Swapping side chains on a nanobody against an archaeal protein

The starting design was a 125-residue nanobody, modelled with its three binding loops, CDR1, CDR2 and CDR3, against a mostly helical surface. Its target was a tetrapyrrole biosynthesis glutamyl-tRNA reductase dimerisation domain-containing protein from the TACK group of archaea. All structures and binding outcomes here were computed, and none were measured.

Target sequence: MLIIQCISVQQTLLKEIEESRTWIDREKEETTYKRDLQKRIELINWVLENMKNPDIQPCPLIESKMNEIIDKINQTDSILKADKLHSELRILDWILYQVCINEK

Starting nanobody: EVQLVESGGGLVQPGGSLRLSCAASGFSFRFSVIAWFRQAPGKEREGVSGINTRDGSTYYADSVKGRFTISSDNAKNTVYLQMNSLRPEDTAVYYCARAIYRSRGDLIESLYDYWGKGTLVTVSS

Modelled complex:
């Protein structure tokens, strides 16, 4: 068994960005999967930047963003817009798990 | 790792009651729809009941309305299905499943991304 629990949350998030960038750089076609990876990098970077400020509590920050997205989902009639918002929510769900739920 | 662990299945007589539990981990419980599906031998899997863990909204298939009650204990990341007035037709393997938040609690199988292994409920005299 590898000692995965010794990896810090920051290093886990940075590794996800690196793996996502590697895949994006190799993919020539604009696909839904490529778009989702680009959004994943954007949202992870957003969390990492806010975590540099010691006055910001990351878990309420992430949860507040998820609530904003849910409100937008409830307000839109567009299937395409709702699909993009659900993808963002899934990304934030994973980030919330890594930052706030997974034992470090 | 996402885990959904069902428990509480067993053998019960018609008219009896049984309570199923679904213990969840590895995802944000507060931003989920958790639902029960069931599959009887030789039949397609069908939706039974669901709960939106964010606002507490509940959803039921017509065949179980008034007999089954879904609830959640958000502090324990657990969803319960209280099954009353059980009938032989309720005999099935019951599965717990999770979807990320949706505005309506649809019991459409393809919307659920994580599934438990199931617990058997047998209603027989």
């Amino acid at each position: 068994m590898l000692i995965i629990q010794c990896i810090s949350v920051q290093q886990t998030l940075l590794k996800e960005i690196e793996e996502s960038r590697t895949w994006i750089d190799r993919e020539k076609e604009e696909t839904t999967y490529k778009r989702d990876l680009q959004k994943r990098i954007e949202l992870i970077n957003w969390v990492l930047e806010n975590m540099k400020n010691p006055d910001i509590q990351p878990c309420p920050l992430i949860e507040s963003k998820m609530n904003e997205i849910i409100d937008k989902i409830n307000q839109t009639d567009s299937i395409l817009k709702a699909d993009k918002l659900h993808s963002e929510l899934r990304i934030l769900d994973w980030i919330l798990y890594q930052v706030c739920i997974n034992e470090k | 790792e996402v885990q959904l662990v069902e428990s509480g299945g067993g053998l019960v007589q018609p008219g009896g009651s049984l309570r199923l539990s679904c213990a969840a981990s590895g995802f944000s419980f507060r931003f989920s729809v958790i639902a029960w599906f069931r599959q009887a031998p030789g039949k397609e899997r069908e939706g039974v009941s669901g709960i939106n863990t964010r606002d507490g909204s509940t959803y039921y298939a017509d065949s179980v309305k008034g007999r089954f009650t879904i609830s959640s204990d958000n502090a324990k990341n657990t969803v319960y299905l209280q099954m009353n007035s059980l009938r032989p037709e309720d005999t099935a393997v019951y599965y717990c499943a999770r979807a990320i938040y949706r505005s309506r609690g649809d019991l459409i199988e393809s919307l659920y991304d994580y599934w438990g292994k199931g617990t058997l409920v047998t209603v027989s005299s």

Numbering runs sequentially along each chain and follows no antibody scheme. In the binder's CDR1, Ser28 hydrogen-bonded to the target's Asp93, Arg30 formed a salt bridge with its Glu63, and Phe31 lay against its Glu63, Met66, Asn67, Ile70 and Leu96. From CDR2, Arg54 hydrogen-bonded to the target's Asn67 and rested on its Ile70. In CDR3, Arg98 paired with the target's Asp93, Ile100 touched its Leu89 and Asp93, and Arg102 leaned on its His86. The binder's Tyr101 covered the target's Ile70 and Leu89 and hydrogen-bonded to its Asn74.

Each round swapped binder residues on the parent, meaning the best design up to that point.

Round 1 changed serine 28 to arginine and phenylalanine 31 to leucine, and the binder was predicted to be far looser than the parent. No reliable pose emerged. Leucine may have covered the hydrophobic patch less well than a ring, or arginine may have crowded the space near the target's Asp93.

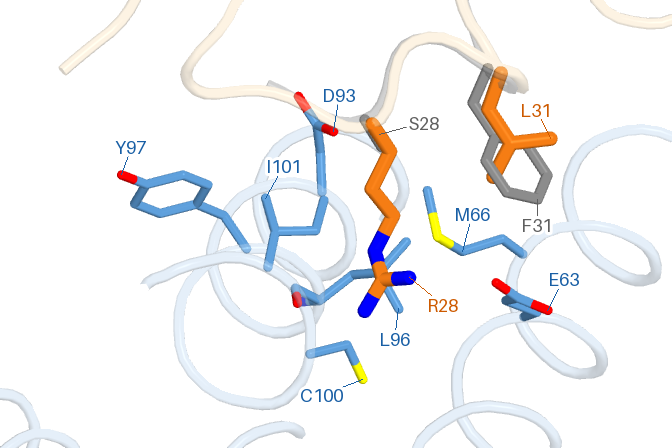
Arg28 and Leu31 laid onto the parent's pose near the target's Met66, Asp93 and Leu96, with old side chains gray, new ones orange and target residues blue. Only one of the repeated predictions is pictured each time, with dashes for its possible hydrogen bonds; a bond that most other predictions lack is treated as absent in the text.

Round 2 tried serine 28 to lysine with phenylalanine 31 to tyrosine, and the computed result was a loss in binding. Again the pose was uncertain. Tyrosine preserved the ring, while lysine replaced a small hydrogen-bonding group with a long charged one, but their effects could not be separated. The starting design remained the parent.

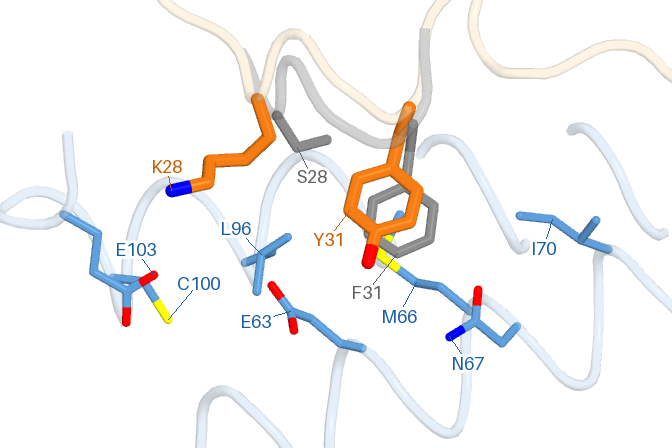
Lys28 and Tyr31 with the target's Glu63, Met66, Asn67, Ile70 and Leu96.

Round 3 swapped phenylalanine 31 to tryptophan and tyrosine 101 to leucine, and modelled binding moved neither up nor down. Trp31 kept most of the old packing and hydrogen-bonded to the target's Glu63, whereas Leu101 only grazed the target's Ile70 and Leu89. The binder's Ser103 took over the hydrogen bond to the target's Asn74, its Arg102 gained one to His86, and its Arg54 lost the one to Asn67. Gains and losses may have cancelled, and neither swap was kept.

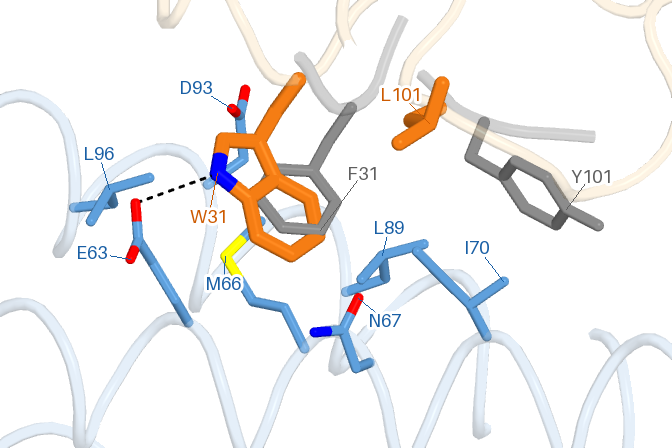
Trp31 and Leu101 with the target's Glu63, Met66, Ile70 and Leu89.

In round 4, isoleucine 100 to valine made the nanobody a stronger binder in the prediction. Valine, shorter by one carbon, still met the target's Leu89 and Asp93 and now also touched its Arg90. The smaller side chain perhaps let CDR3 settle closer, outweighing the loss of the hydrogen bond from the binder's Ser28 to the target's Asp93. This variant became the parent.

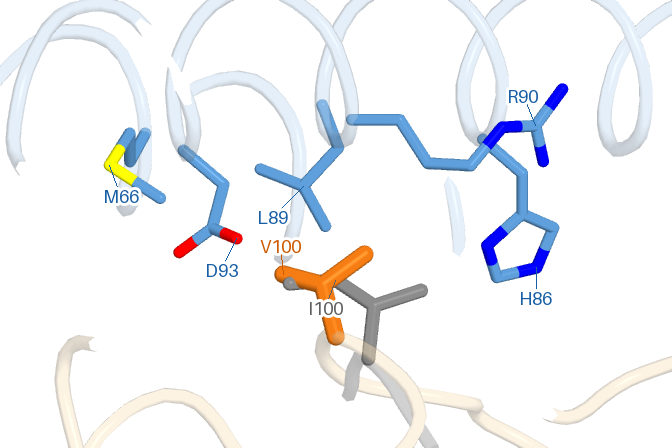
Val100 in place of isoleucine, beside the target's Leu89, Arg90 and Asp93.

For round 5, phenylalanine 31 to serine with tyrosine 101 to histidine, the predicted outcome was a large loss against the parent. The variant could not be placed with confidence. Both rings that flanked the target's Ile70 had given way to smaller, more polar groups, which plausibly left too little hydrophobic contact.

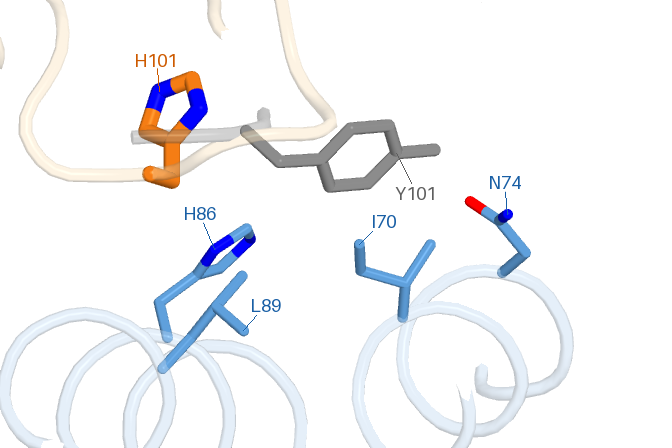
His101 laid onto the parent's pose near the target's Ile70, Asn74 and Leu89.

Round 6 changed serine 28 to proline, and the binder was expected to be looser than the parent. Serine had only brushed the target's Asp93, Leu96 and Ile101, while proline sat firmly against them. The added contact did not explain the loss, although proline also restricts the backbone and might have strained this parent's loop. Serine stayed.

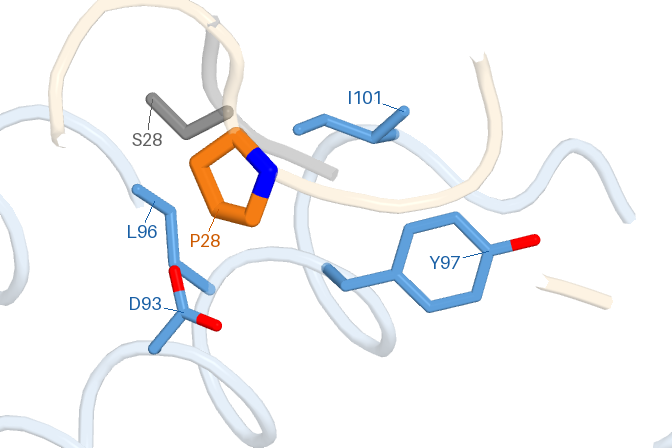
Pro28 beside the target's Asp93, Leu96, Tyr97 and Ile101.

Round 7 paired phenylalanine 31 to methionine with tyrosine 101 to phenylalanine, and the computed result was a heavy loss of binding. There was no dependable pose. Both replacements were hydrophobic, but one gave up a flat ring and the other the hydroxyl suited to bonding with the target's Asn74. Either could have mattered.

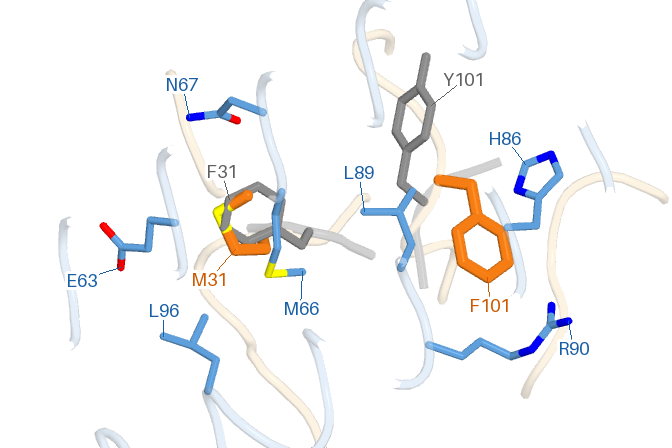
Met31 and Phe101 with the target's Met66, Asn67, Leu89 and Leu96.

After arginine 54 to glutamine and arginine 102 to glycine in round 8, modelled binding moved sharply downward. Gln54 kept the hydrogen bond to the target's Asn67 but no longer rested on its Ile70. Gly102 gave up the contact with the target's His86 and only skimmed its Ile70 and Asn74. Removing a positive charge near the target's Arg90 apparently could not make up for the lost packing, or for a more flexible loop.

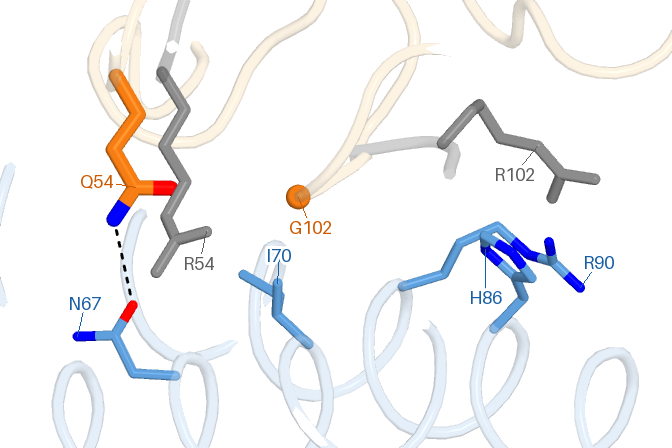
Gln54 and Gly102 with the target's Asn67, Ile70, His86 and Arg90.

In round 9, serine 103 to lysine left an equally good binder by prediction. Serine had made only glancing contact, whereas lysine lay along the target's Ile73 and Asn74 and hydrogen-bonded to the backbone of Thr76 in a target loop. The cost of holding a flexible side chain still may have offset these contacts. The parent was unchanged.

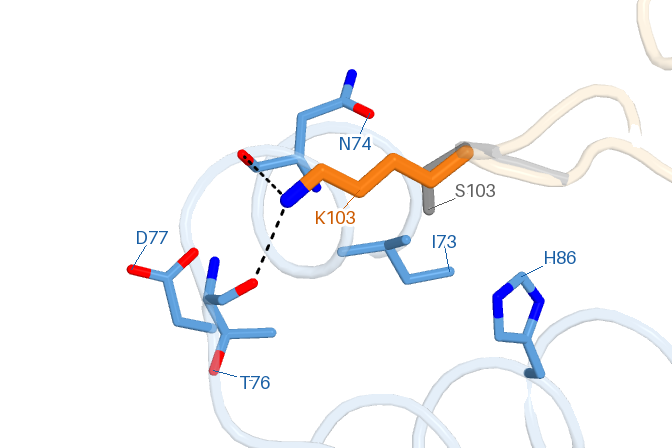
Lys103 near the target's Ile73, Asn74 and Thr76.

For round 10, phenylalanine 31 to tyrosine with arginine 54 to phenylalanine, the predicted outcome was a gain over the parent. Tyr31 kept the old packing and added a hydrogen bond to the target's Asn67. Phe54 gave up arginine's bond to that same residue but stayed on the target's Ile70, a natural partner for a nonpolar ring. The swaps thus seemed complementary, even though the binder's Arg30 lost its salt bridge to the target's Glu63. Both were carried forward, and tyrosine's appearance in round 2 now suggested that lysine 28, or the different context, had been the trouble there.

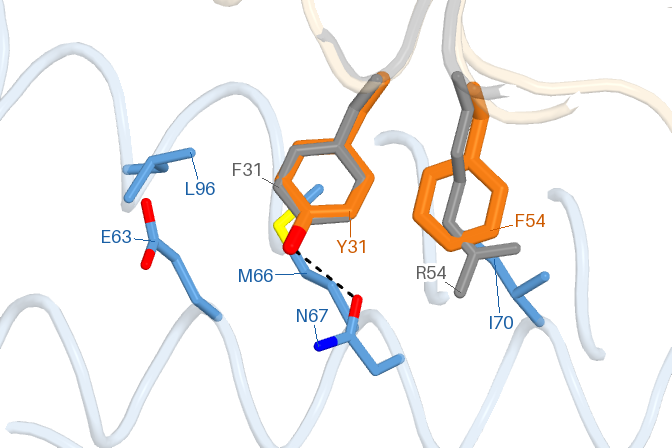
Tyr31 and Phe54 with the target's Met66, Asn67, Ile70 and Leu96.

Round 11 changed glycine 26 to aspartate and tyrosine 31 to phenylalanine, and the binder was predicted to be looser than the parent. Asp26, in CDR1, only grazed the target's Tyr97 and Ile101. Phe31 lost both the hydrogen bond to the target's Asn67 and the packing on its Leu96, a plausible cause, though replacing glycine may also have cost something.

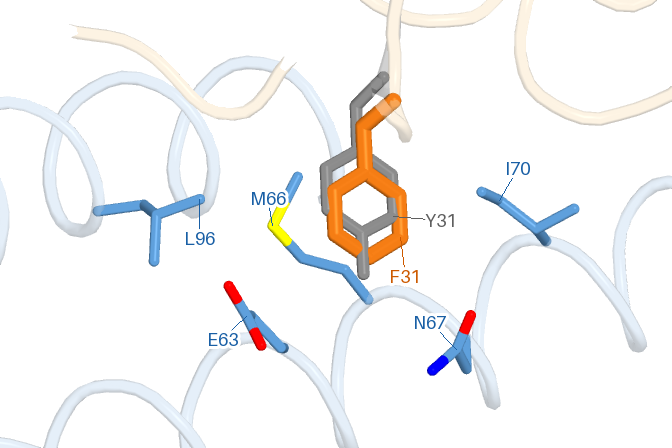
Phe31 in place of tyrosine, among the target's Met66, Asn67, Ile70 and Leu96.

Round 12 tested aspartate 113 to asparagine in CDR3, and the computed result was parity in binding. In the parent, Asp113 formed a salt bridge with the target's Arg90, while asparagine made no lasting contact. The bridge seemed to contribute little, as is common for charge pairs exposed to water. Aspartate was retained.

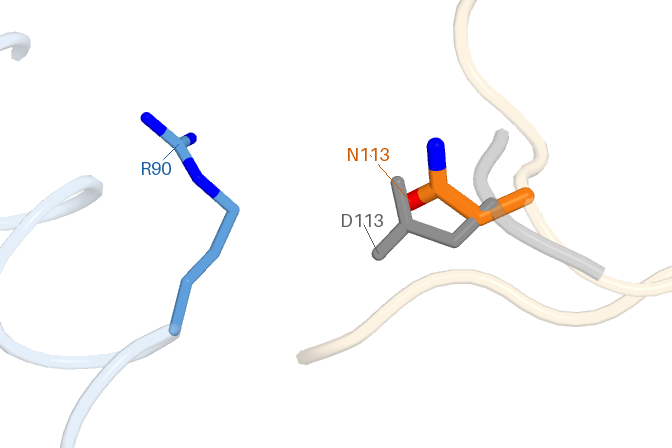
Asn113 in place of aspartate, with the target's Arg90.

With valine 100 to proline and aspartate 113 to alanine in round 13, modelled binding fell steeply. No trustworthy pose remained. Since the salt bridge had just proved dispensable in the model, suspicion fell on proline distorting CDR3 beside the target's Leu89 and Asp93, although alanine was not tested alone.

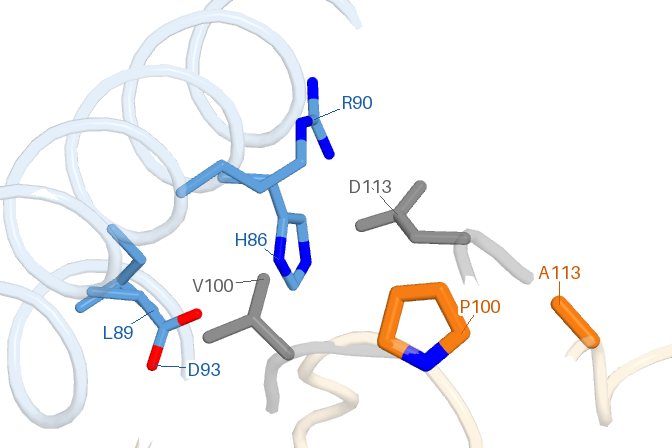
Pro100 and Ala113 with the target's Leu89, Arg90 and Asp93.

In round 14, phenylalanine 54 to tryptophan and valine 100 to methionine left a much weaker binder in the prediction. Trp54 lay on the target's Asn67 instead of its Ile70, while Met100 kept valine's partners. The binder's Ser28 regained hydrogen bonding to the target's Asp93, but its Tyr31 stopped packing on Asn67 and its Glu1 lost a backbone hydrogen bond to Tyr97. The bulkier side chains may have pushed the loops out of position.

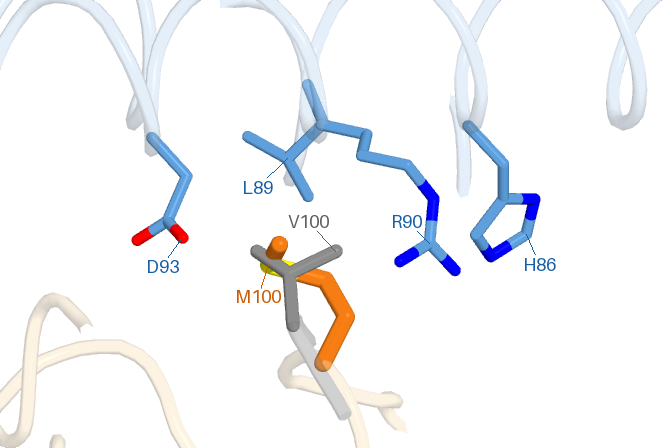
Met100 beside the target's His86, Leu89, Arg90 and Asp93.

For round 15, serine 28 to proline with serine 103 to lysine, the predicted outcome was a gain. Where both serines had made only light contact, Pro28 pressed against the target's Asp93, Leu96, Tyr97 and Ile101, and Lys103 lay on its Asn74 and hydrogen-bonded to that residue's backbone. The binder's Glu1 bond and Tyr31 packing were lost as in round 14. Neither swap had helped alone on an earlier parent, so the benefit presumably depended on their pairing or on the arrival of Tyr31 and Phe54. This variant became the parent.

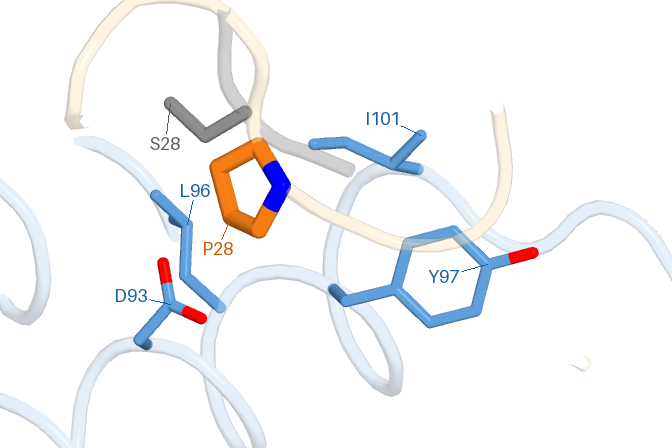
Pro28 with the target's Asp93, Leu96, Tyr97 and Ile101.

Round 16 changed proline 28 to aspartate and arginine 98 to leucine, and the binder was expected to be far looser than the parent. Its pose could not be resolved. The swaps removed the salt bridge to the target's Asp93 and put a negative charge near that residue, probably turning attraction into repulsion.

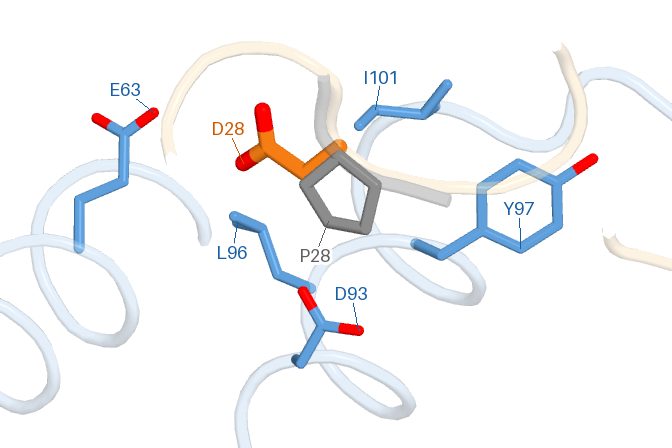
Asp28 laid onto the parent's pose near the target's Asp93, Leu96, Tyr97 and Ile101.

Round 17 combined glycine 26 to histidine with tyrosine 31 to phenylalanine, and the computed result was a loss in binding. His26 only brushed the target's Tyr97 and Ile101. Phe31 picked up contact with the target's Glu63 but lost the hydrogen bond to its Asn67, and the binder's Pro28 slipped off the target's Asp93 and Tyr97. As in round 11, the missing hydroxyl was a likely factor, inseparable from the change at position 26.

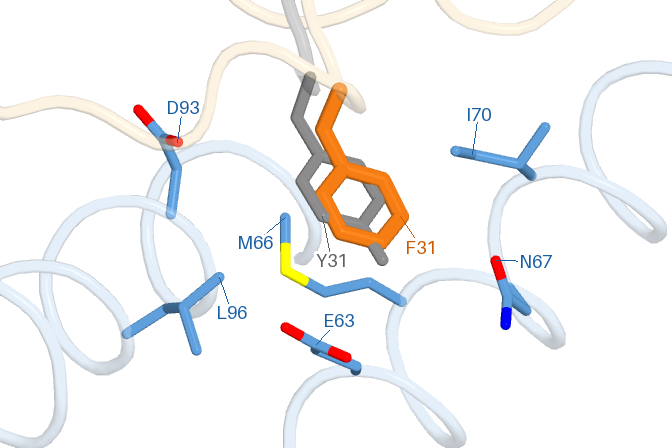
Phe31 in place of tyrosine, with the target's Glu63, Met66, Asn67, Ile70 and Leu96.

The best design overall came from round 15. It carried serine 28 to proline, phenylalanine 31 to tyrosine, arginine 54 to phenylalanine, isoleucine 100 to valine and serine 103 to lysine. It was predicted to bind far better than the start, with a confidently modelled interface.

Final nanobody: EVQLVESGGGLVQPGGSLRLSCAASGFPFRYSVIAWFRQAPGKEREGVSGINTFDGSTYYADSVKGRFTISSDNAKNTVYLQMNSLRPEDTAVYYCARAVYRKRGDLIESLYDYWGKGTLVTVSS

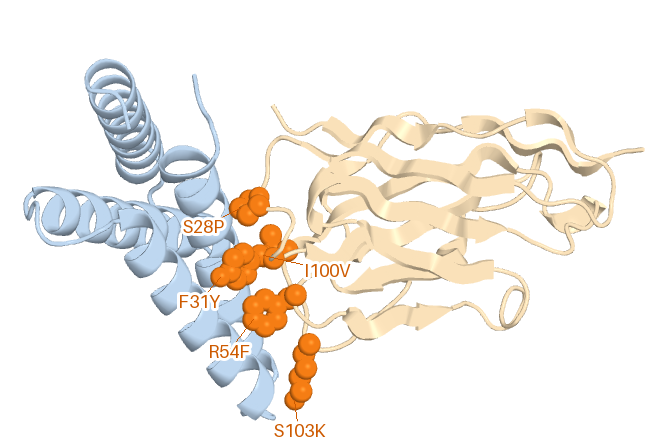
The whole final complex, with the target pale blue, the binder pale orange and side chains that differ from the start as orange spheres.

For this target, the predictions favored aromatic cover over the patch formed by its Met66, Ile70, Leu89 and Leu96. On the binder, that meant tyrosines at 31 and 101, able to hydrogen-bond to the target's Asn67 and Asn74, with phenylalanine at 54. They favored a compact valine at 100, the only swap that helped by itself. The best design also kept Arg98 opposite the target's Asp93 and Arg102 on its His86, while proline at 28 and lysine at 103 helped only when added together to a later parent.

The predictions argued against charged residues at binder position 28, nonaromatic ones at 31, proline or methionine at 100, glutamine or tryptophan at 54, and replacing Gly26, Arg98 or Arg102, though all of these were tested only in pairs. The salt bridges from the binder's Arg30 and Asp113 appeared expendable, and extra contacts alone did not ensure better predicted binding.